# A nanobody against a cassava protease inhibitor-like protein

The starting design was a nanobody set against the Glu S. griseus protease inhibitor-like protein of cassava (Manihot esculenta), or possibly one domain of it.

Target sequence: MERRMDQEICPPGKWAWPELVGKDGKVAAAIIEKENKNVRAIVVSVNAPRDVMQLCHRVRVVVDENGKVVRTPIIG

Starting nanobody: EVQLVESGGGLVQAGGSLRLSCAASGSISSIFVMGWYRQAPGKQRVVVASIFNNGLTTYSNSVKGRFTISRDNAKNTVYLQMNSLKPEDTAVYYCWLDDDDKDLYWGQGTQVTVSS

Computed backbone of the complex, before any changes:
């Protein structure tokens, strides 16, 4: 009984791509979907509004104005 | 465009069961994943369960073991069998769908009320 928040339990497997920070967002998205067939990688601007819902099938690839990944892509 | 229509909500006593249905219609690409989220008044939205095109299912920690998500691929319909219902399951339940074109859709919701 140690969990305090209700949240979707994602399947095991790769869930974070720290090695993609600084890469082109479209290239990063393609790598993510190749490495985990249960996710959809979506390129979004660092300035775009984001919903707060956590989804086991989504990886948001957050990019700057040059299209470069600025945050570790993670499942959510 | 895609429309999602939820049904099966209602009022039920604690310990009871309900089965929610969500039918997708319209110009649907291949479905990647469908699922349910719920929202109680004043609470954050929480994804309850998802079912992927390969049959993989996921559940939130609070419903695992009590709820079962399933899908009828021929009808583009997803179901949520809710057993052993508790008052804390009271919420509006929304169906959602993500297709292979990365378009996300959700329905208008169906109310589930669990009385003690």
């Amino acid at each position: 009984m140690e969990r305090r928040m209700d949240q979707e339990i994602c399947p095991p497997g790769k869930w974070a791509w720290p090695e993609l920070v600084g890469k082109d967002g479209k290239v990063a998205a393609a790598i993510i979907e190749k490495e985990n067939k249960n996710v959809r990688a979506i390129v979004v601007s660092v300035n775009a509004p984001r919903d707060v819902m956590q989804l086991c099938h989504r990886v948001r690839v957050v990019v700057d104005e040059n299209g470069k990944v600025v945050r570790t892509p993670i499942i959510g | 465009e895609v429309q999602l229509v939820e049904s099966g909500g209602g009022l039920v006593q604690a310990g009871g069961s309900l089965r929610l249905s969500c039918a997708a219609s319209g110009s649907i690409s291949s479905i990647f994943v469908m699922g349910w989220y719920r929202q109680a008044p004043g609470k954050q939205r929480v994804v309850v369960a998802s079912i992927f095109n390969n049959g993989l299912t996921t559940y939130s920690n609070s419903v695992k073991g009590r709820f079962t998500i399933s899908r009828d691929n021929a009808k583009n319909t997803v179901y949520l069998q809710m057993n052993s219902l508790k008052p804390e399951d009271t919420a509006v339940y929304y169906c959602w769908l993500d297709d292979d074109d990365k378009d996300l859709y959700w329905g208008q919701g169906t109310q589930v009320t669990v009385s003690s």

Structures and effects alike came from computation, and none was measured experimentally. Numbering runs sequentially along each chain and follows no antibody scheme.

The nanobody engaged the target with its three CDR loops and its framework. CDR2 and the adjoining framework lay along target residues Met5 to Pro11, while other framework side chains met target Met53. All three loops converged on target His57, with CDR1 and CDR2 also touching target Asn38 and CDR3 reaching target Arg40 and Glu33. Each mutant was made from the running best, initially this design, and compared with it.

## 1. F52Y

Predicted binding was improved by F52Y in CDR2, and the mutant became the running best. Tyrosine rested against target Asn38 and His57 as phenylalanine had, while binder Asn61 lost its hydrogen bond to the backbone of target Met5. The added hydroxyl may suit these polar neighbours, but no new contact explained the gain.

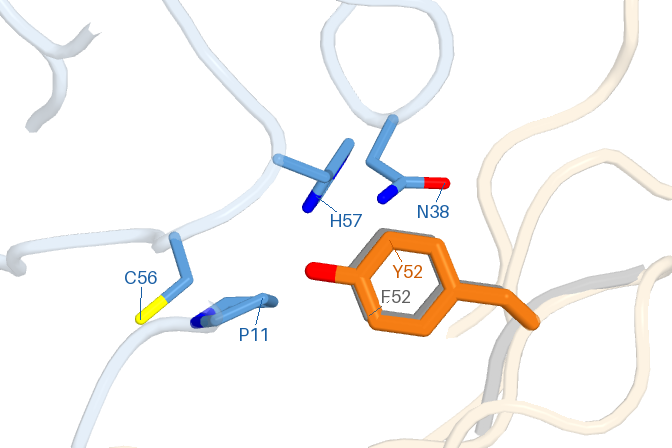
F52Y is shown with the old side chain in gray, the new one in orange, and target Pro11, Asn38, Cys56 and His57 in blue. Throughout, dashed lines are the polar contacts of just the one model drawn; the discussion ignores those that don't recur across predictions.

## 2. F32L

The CDR1 replacement F32L was expected to hurt greatly. Phenylalanine had lain against target Asn38, Val39, Arg40 and His57, and with leucine the complex could not be modelled reliably. A smaller, branched side chain probably could not cover the same surface as the flat ring.

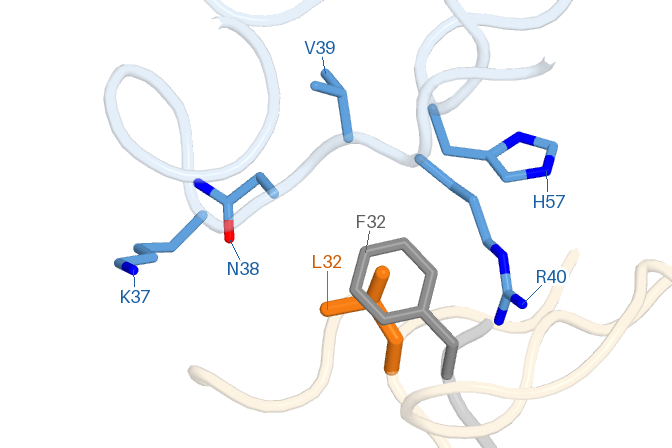
F32L is shown beside target Lys37, Asn38, Val39, Arg40 and His57.

## 3. S50G

S50G, in CDR2, was predicted to weaken binding sharply. Serine had hydrogen-bonded to target Glu8, whereas the glycine mutant had no dependable placement. Losing a hydroxyl partner for the carboxylate, along with added backbone flexibility, could account for this.

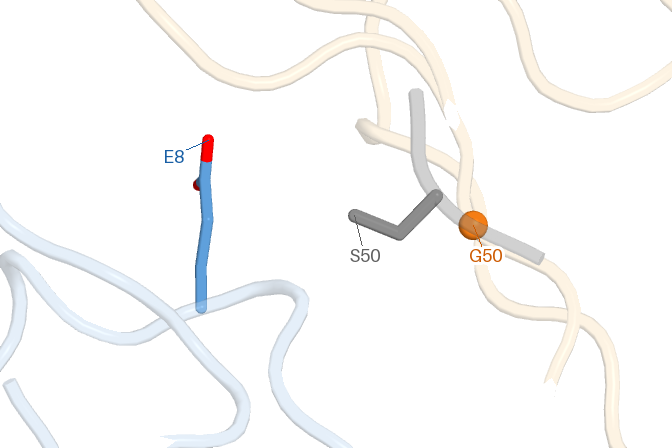
S50G is shown with target Glu8.

## 4. L56W

With L56W in CDR2, predicted binding was much reduced. Leucine had made a nonpolar contact with target Pro11, and tryptophan left the docking uncertain. The bulky indole may have been a poor fit beside the proline ring.

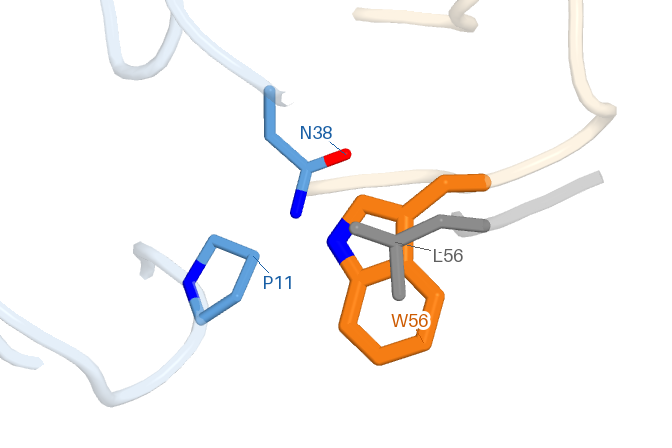
L56W is shown near target Pro11 and Asn38.

## 5. Y59F

Y59F, at the end of CDR2, was predicted to strengthen binding and was carried forward. Both residues hydrogen-bonded to target Ile9 backbone to backbone, and binder Ser62 gained close contact with target Asp6. Since the side chain made no target contact, removing its hydroxyl presumably acted indirectly, perhaps by adjusting how this stretch sat.

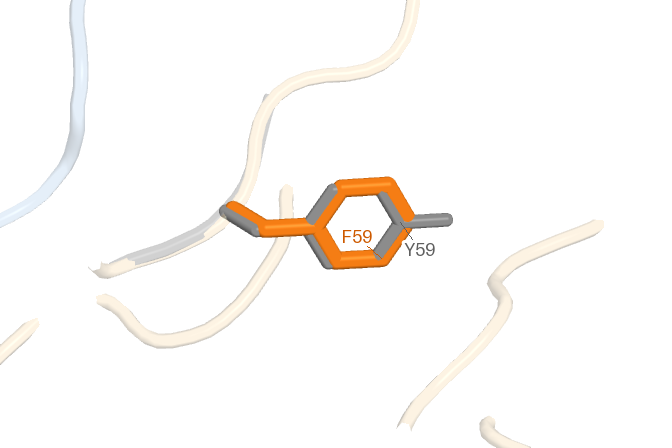
Y59F is shown with no target residue close enough to draw.

## 6. Y52P

Y52P was expected to hurt badly. Tyrosine's ring had leaned on target Asn38 and His57, and no trustworthy arrangement emerged with proline. Proline lacks both that reach and a backbone NH, so it may have removed the contacts and distorted CDR2.

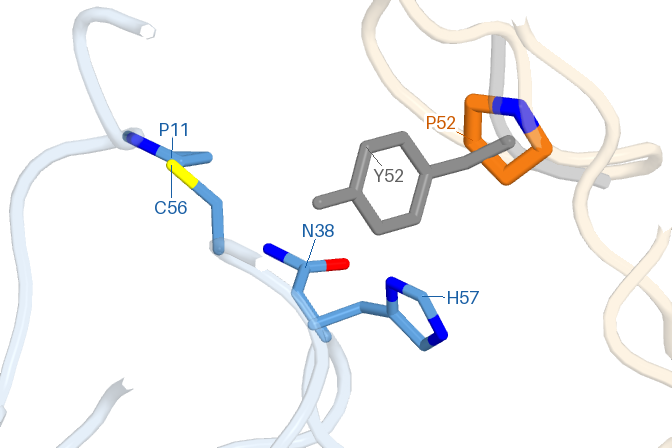
Y52P is laid onto the earlier design's pose, with target Pro11, Asn38, Cys56 and His57.

## 7. D98P

Predicted binding was reduced by D98P in CDR3. Aspartate had nestled against target His57 and hydrogen-bonded to it, but proline only grazed it. Binder Phe32 also lost touch with His57, and the framework's hold on target Asp6 and Gln7 loosened. Contacts gained with target Met53 and Leu55 apparently did not compensate.

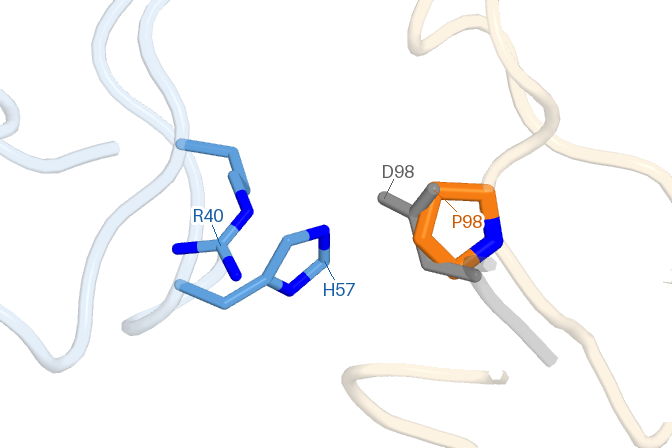
D98P is shown with target Arg40 and His57.

## 8. V33A

V33A, in CDR1, was predicted to weaken binding substantially. Alanine still touched target His57, as valine had, so the contacts alone did not explain the loss. Valine's extra methyl groups may have filled the space more snugly or supported the neighbouring loops.

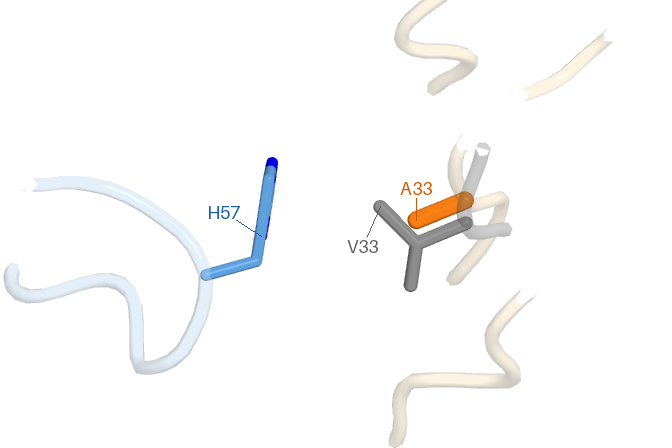
V33A is shown next to target His57.

## 9. L56N

Predicted binding fell steeply with L56N. Leucine's contact with target Pro11 gave way to a complex that could not be placed with confidence. Asparagine is close to leucine in size but polar, so this and the tryptophan result suggested a need for both moderate size and nonpolar character.

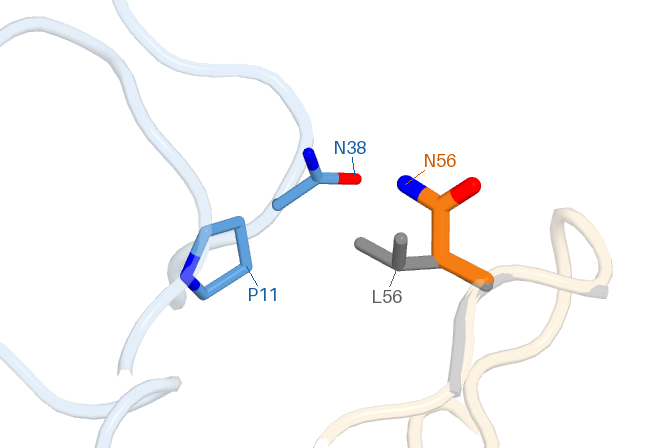
L56N is laid onto the earlier design's pose, near target Pro11 and Asn38.

## 10. F32D

F32D was expected to hurt severely. The ring that had spanned target Asn38 to Arg40 and His57 was gone, and the model gave no reliable binding mode. Although aspartate might in principle pair with Arg40, charge seemed no substitute for broad aromatic contact.

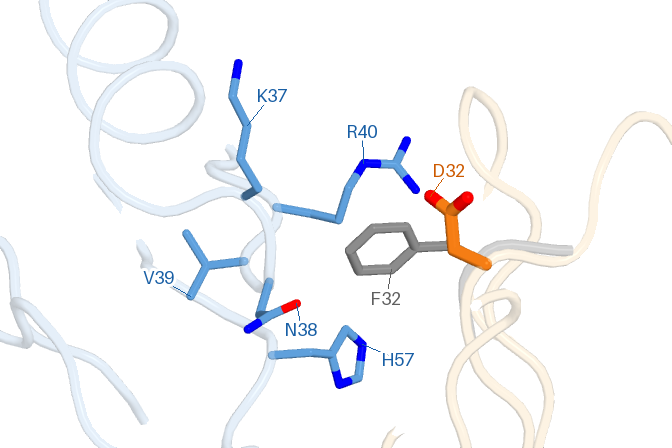
F32D is laid onto the earlier design's pose, with target Lys37, Asn38, Val39, Arg40 and His57.

## 11. F59L

F59L greatly reduced predicted binding. The backbone hydrogen bond to target Ile9 survived, leaving no explanation in the contacts. The aromatic ring may have braced this part of the nanobody in a way leucine could not.

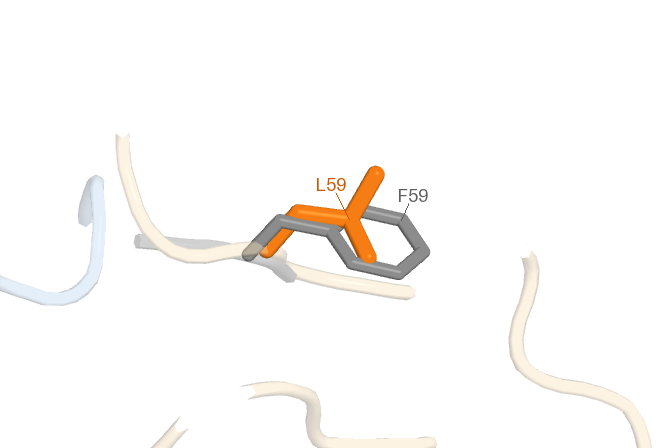
F59L is shown with no target residue near enough to include.

## 12. D99T

Predicted binding was greatly improved by D99T in CDR3, and this mutant became the running best. Aspartate, whose backbone had bonded to target Arg40 in the starting design, by now only brushed it, and threonine had no persistent target contact. The benefit was therefore probably indirect. Removing a charge from the binder's run of aspartates, Asp98 to Asp101, may have eased repulsion or changed the loop's preferred shape.

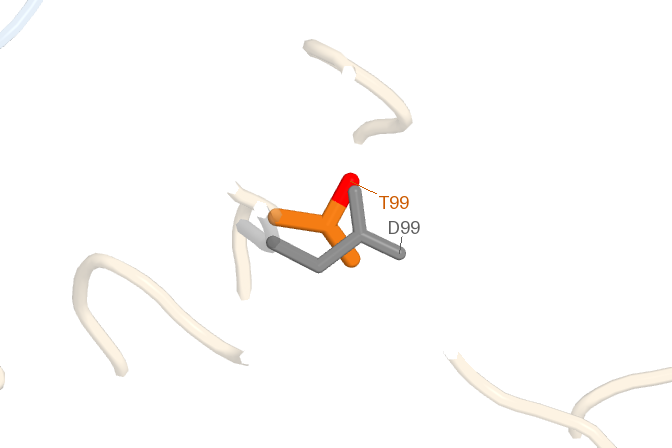
D99T is shown with no target residue within drawing range.

## 13. Y52H

Y52H was predicted to weaken binding markedly. Histidine kept the contact with target Asn38 and added a hydrogen bond to its backbone, but lost tyrosine's contact with target His57. Binder Leu56 gained contact with Asn38, while framework hydrogen bonds to target Asp6 and Gln7 were lost. A larger ring that reaches both Asn38 and His57 seemed to matter more than the new bond.

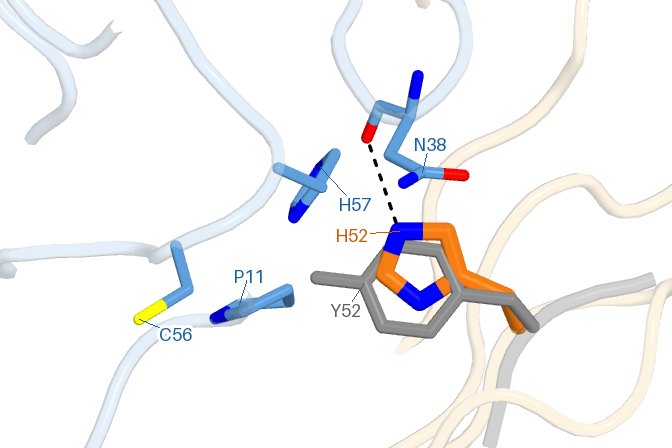
Y52H is shown with target Pro11, Asn38, Cys56 and His57.

## 14. T58H

The CDR2 replacement T58H was expected to hurt a great deal. Threonine had hydrogen-bonded to target Glu8 and fitted against both Glu8 and Pro11. With histidine the complex was poorly defined, possibly because the ring was too large for a spot suited to a compact hydroxyl and methyl group.

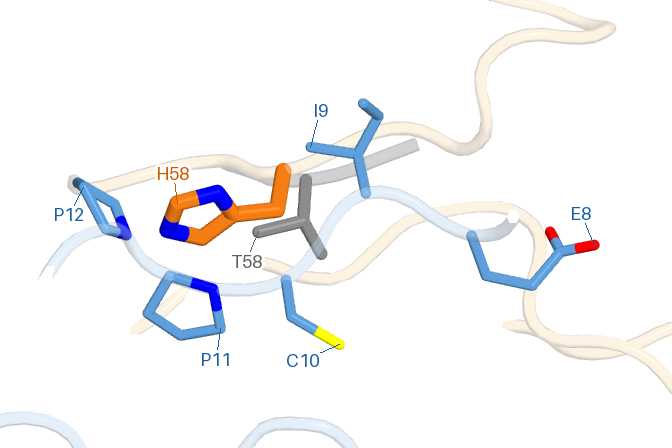
T58H is shown along target Glu8, Ile9, Cys10, Pro11 and Pro12.

## 15. K102S

With K102S in CDR3, predicted binding was reduced. Lysine had formed a salt bridge with target Glu33, hydrogen-bonded to the backbone of target Ala41, and stretched along Arg40, Ala41 and Ile42. Serine kept only the Ile42 contact, suggesting that length and positive charge were both useful here.

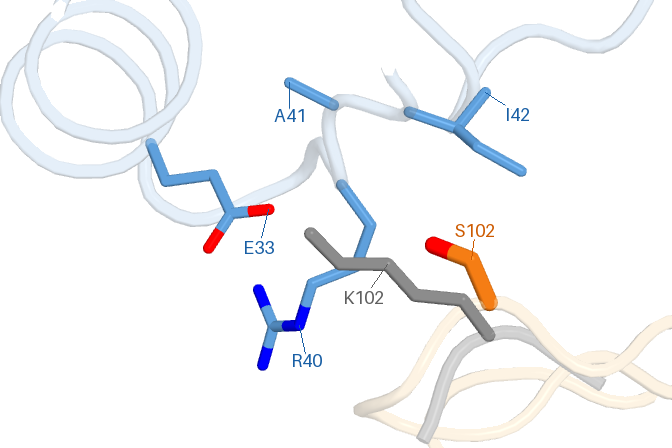
K102S is shown with target Glu33, Arg40, Ala41 and Ile42.

## 16. F59H

F59H was predicted to weaken binding considerably. The backbone bond to target Ile9 again persisted, but binder Val46 lost contact with target Asp6 and Gln7, and binder Ser60 with Gln7. Taken with tyrosine and leucine, this suggested that a six-membered aromatic ring, preferably without a polar group, best supported the region.

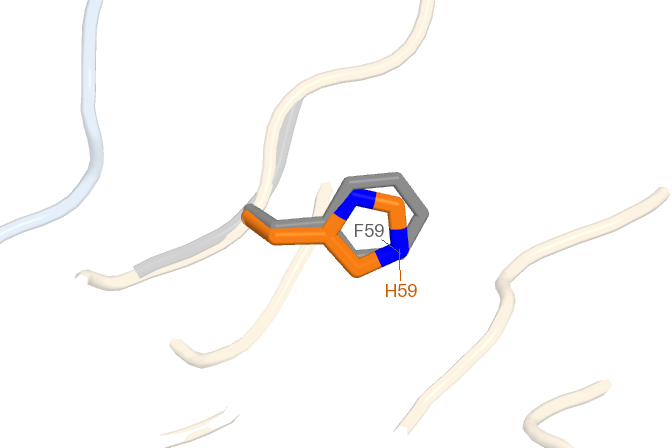
F59H is shown with no target residue close enough to appear.

## 17. D98S

D98S was expected to hurt. Serine preserved both the hydrogen bond and the close fit with target His57, and binder Leu104 gained contact with target Leu55, so the contacts did not account for the decline. As proline had also fared worse, the carboxylate itself may have been the better partner for histidine.

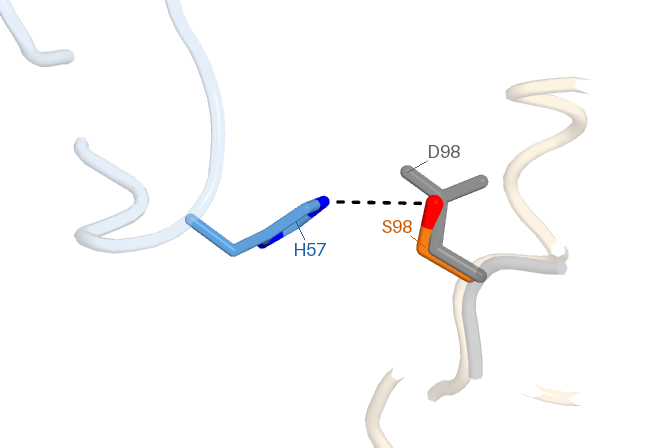
D98S is shown beside target His57.

## 18. F32Y

Predicted binding was strongly reduced by F32Y. Tyrosine kept phenylalanine's contacts with target Arg40 and His57 but not those with Asn38 and Val39. Binder Tyr52 and Asn54 also let go of Asn38, although binder Leu104 picked up target Leu55. The hydroxyl may have displaced the ring and its neighbours from a site closely matched to phenylalanine.

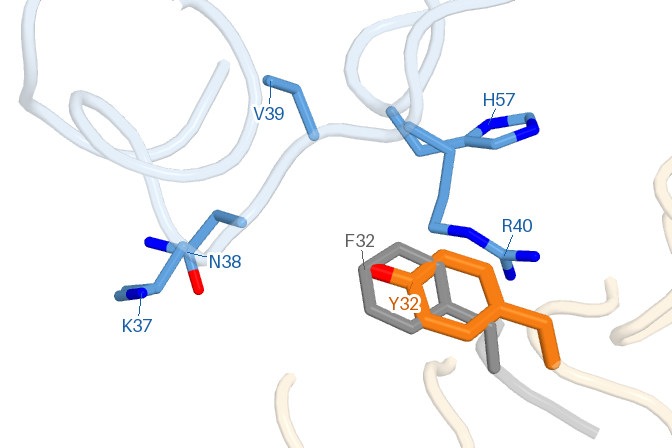
F32Y is shown with target Lys37, Asn38, Val39, Arg40 and His57.

## What this target wants from a binder

The best design overall carried F52Y, Y59F and D99T. Its predicted binding was much improved over the start, and its interface was modelled with confidence.

Final nanobody: EVQLVESGGGLVQAGGSLRLSCAASGSISSIFVMGWYRQAPGKQRVVVASIYNNGLTTFSNSVKGRFTISRDNAKNTVYLQMNSLKPEDTAVYYCWLDTDDKDLYWGQGTQVTVSS

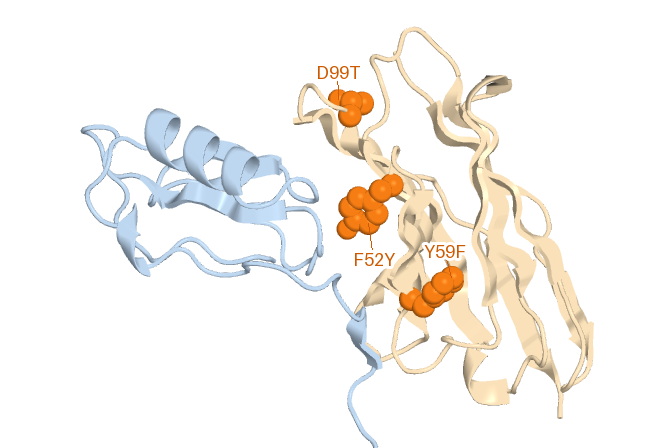
The whole final complex is shown with the target in pale blue, the binder in pale orange, and the side chains that differ from the start as orange spheres.

Around target Asn38 and His57, the predictions favored phenylalanine at binder position 32, tyrosine at 52, valine at 33 and aspartate at 98. Along target Glu8 to Pro11, they favored small hydroxyl-bearing side chains at binder positions 50 and 58 and a medium-sized nonpolar one at 56. Target Glu33 was best served by the long, positive Lys102. Framework contacts with target Asp6, Gln7 and Met53 completed the interface, though the residues making them were never replaced.

Side chains with little or no target contact mattered too, with the predictions favoring phenylalanine at binder position 59 and threonine over aspartate at 99. They argued against proline at 52 or 98, smaller rings or no ring at 52 and 59, extra bulk at 56 or 58, shorter side chains at 33, 50 or 102, and polar groups at 32 or 56.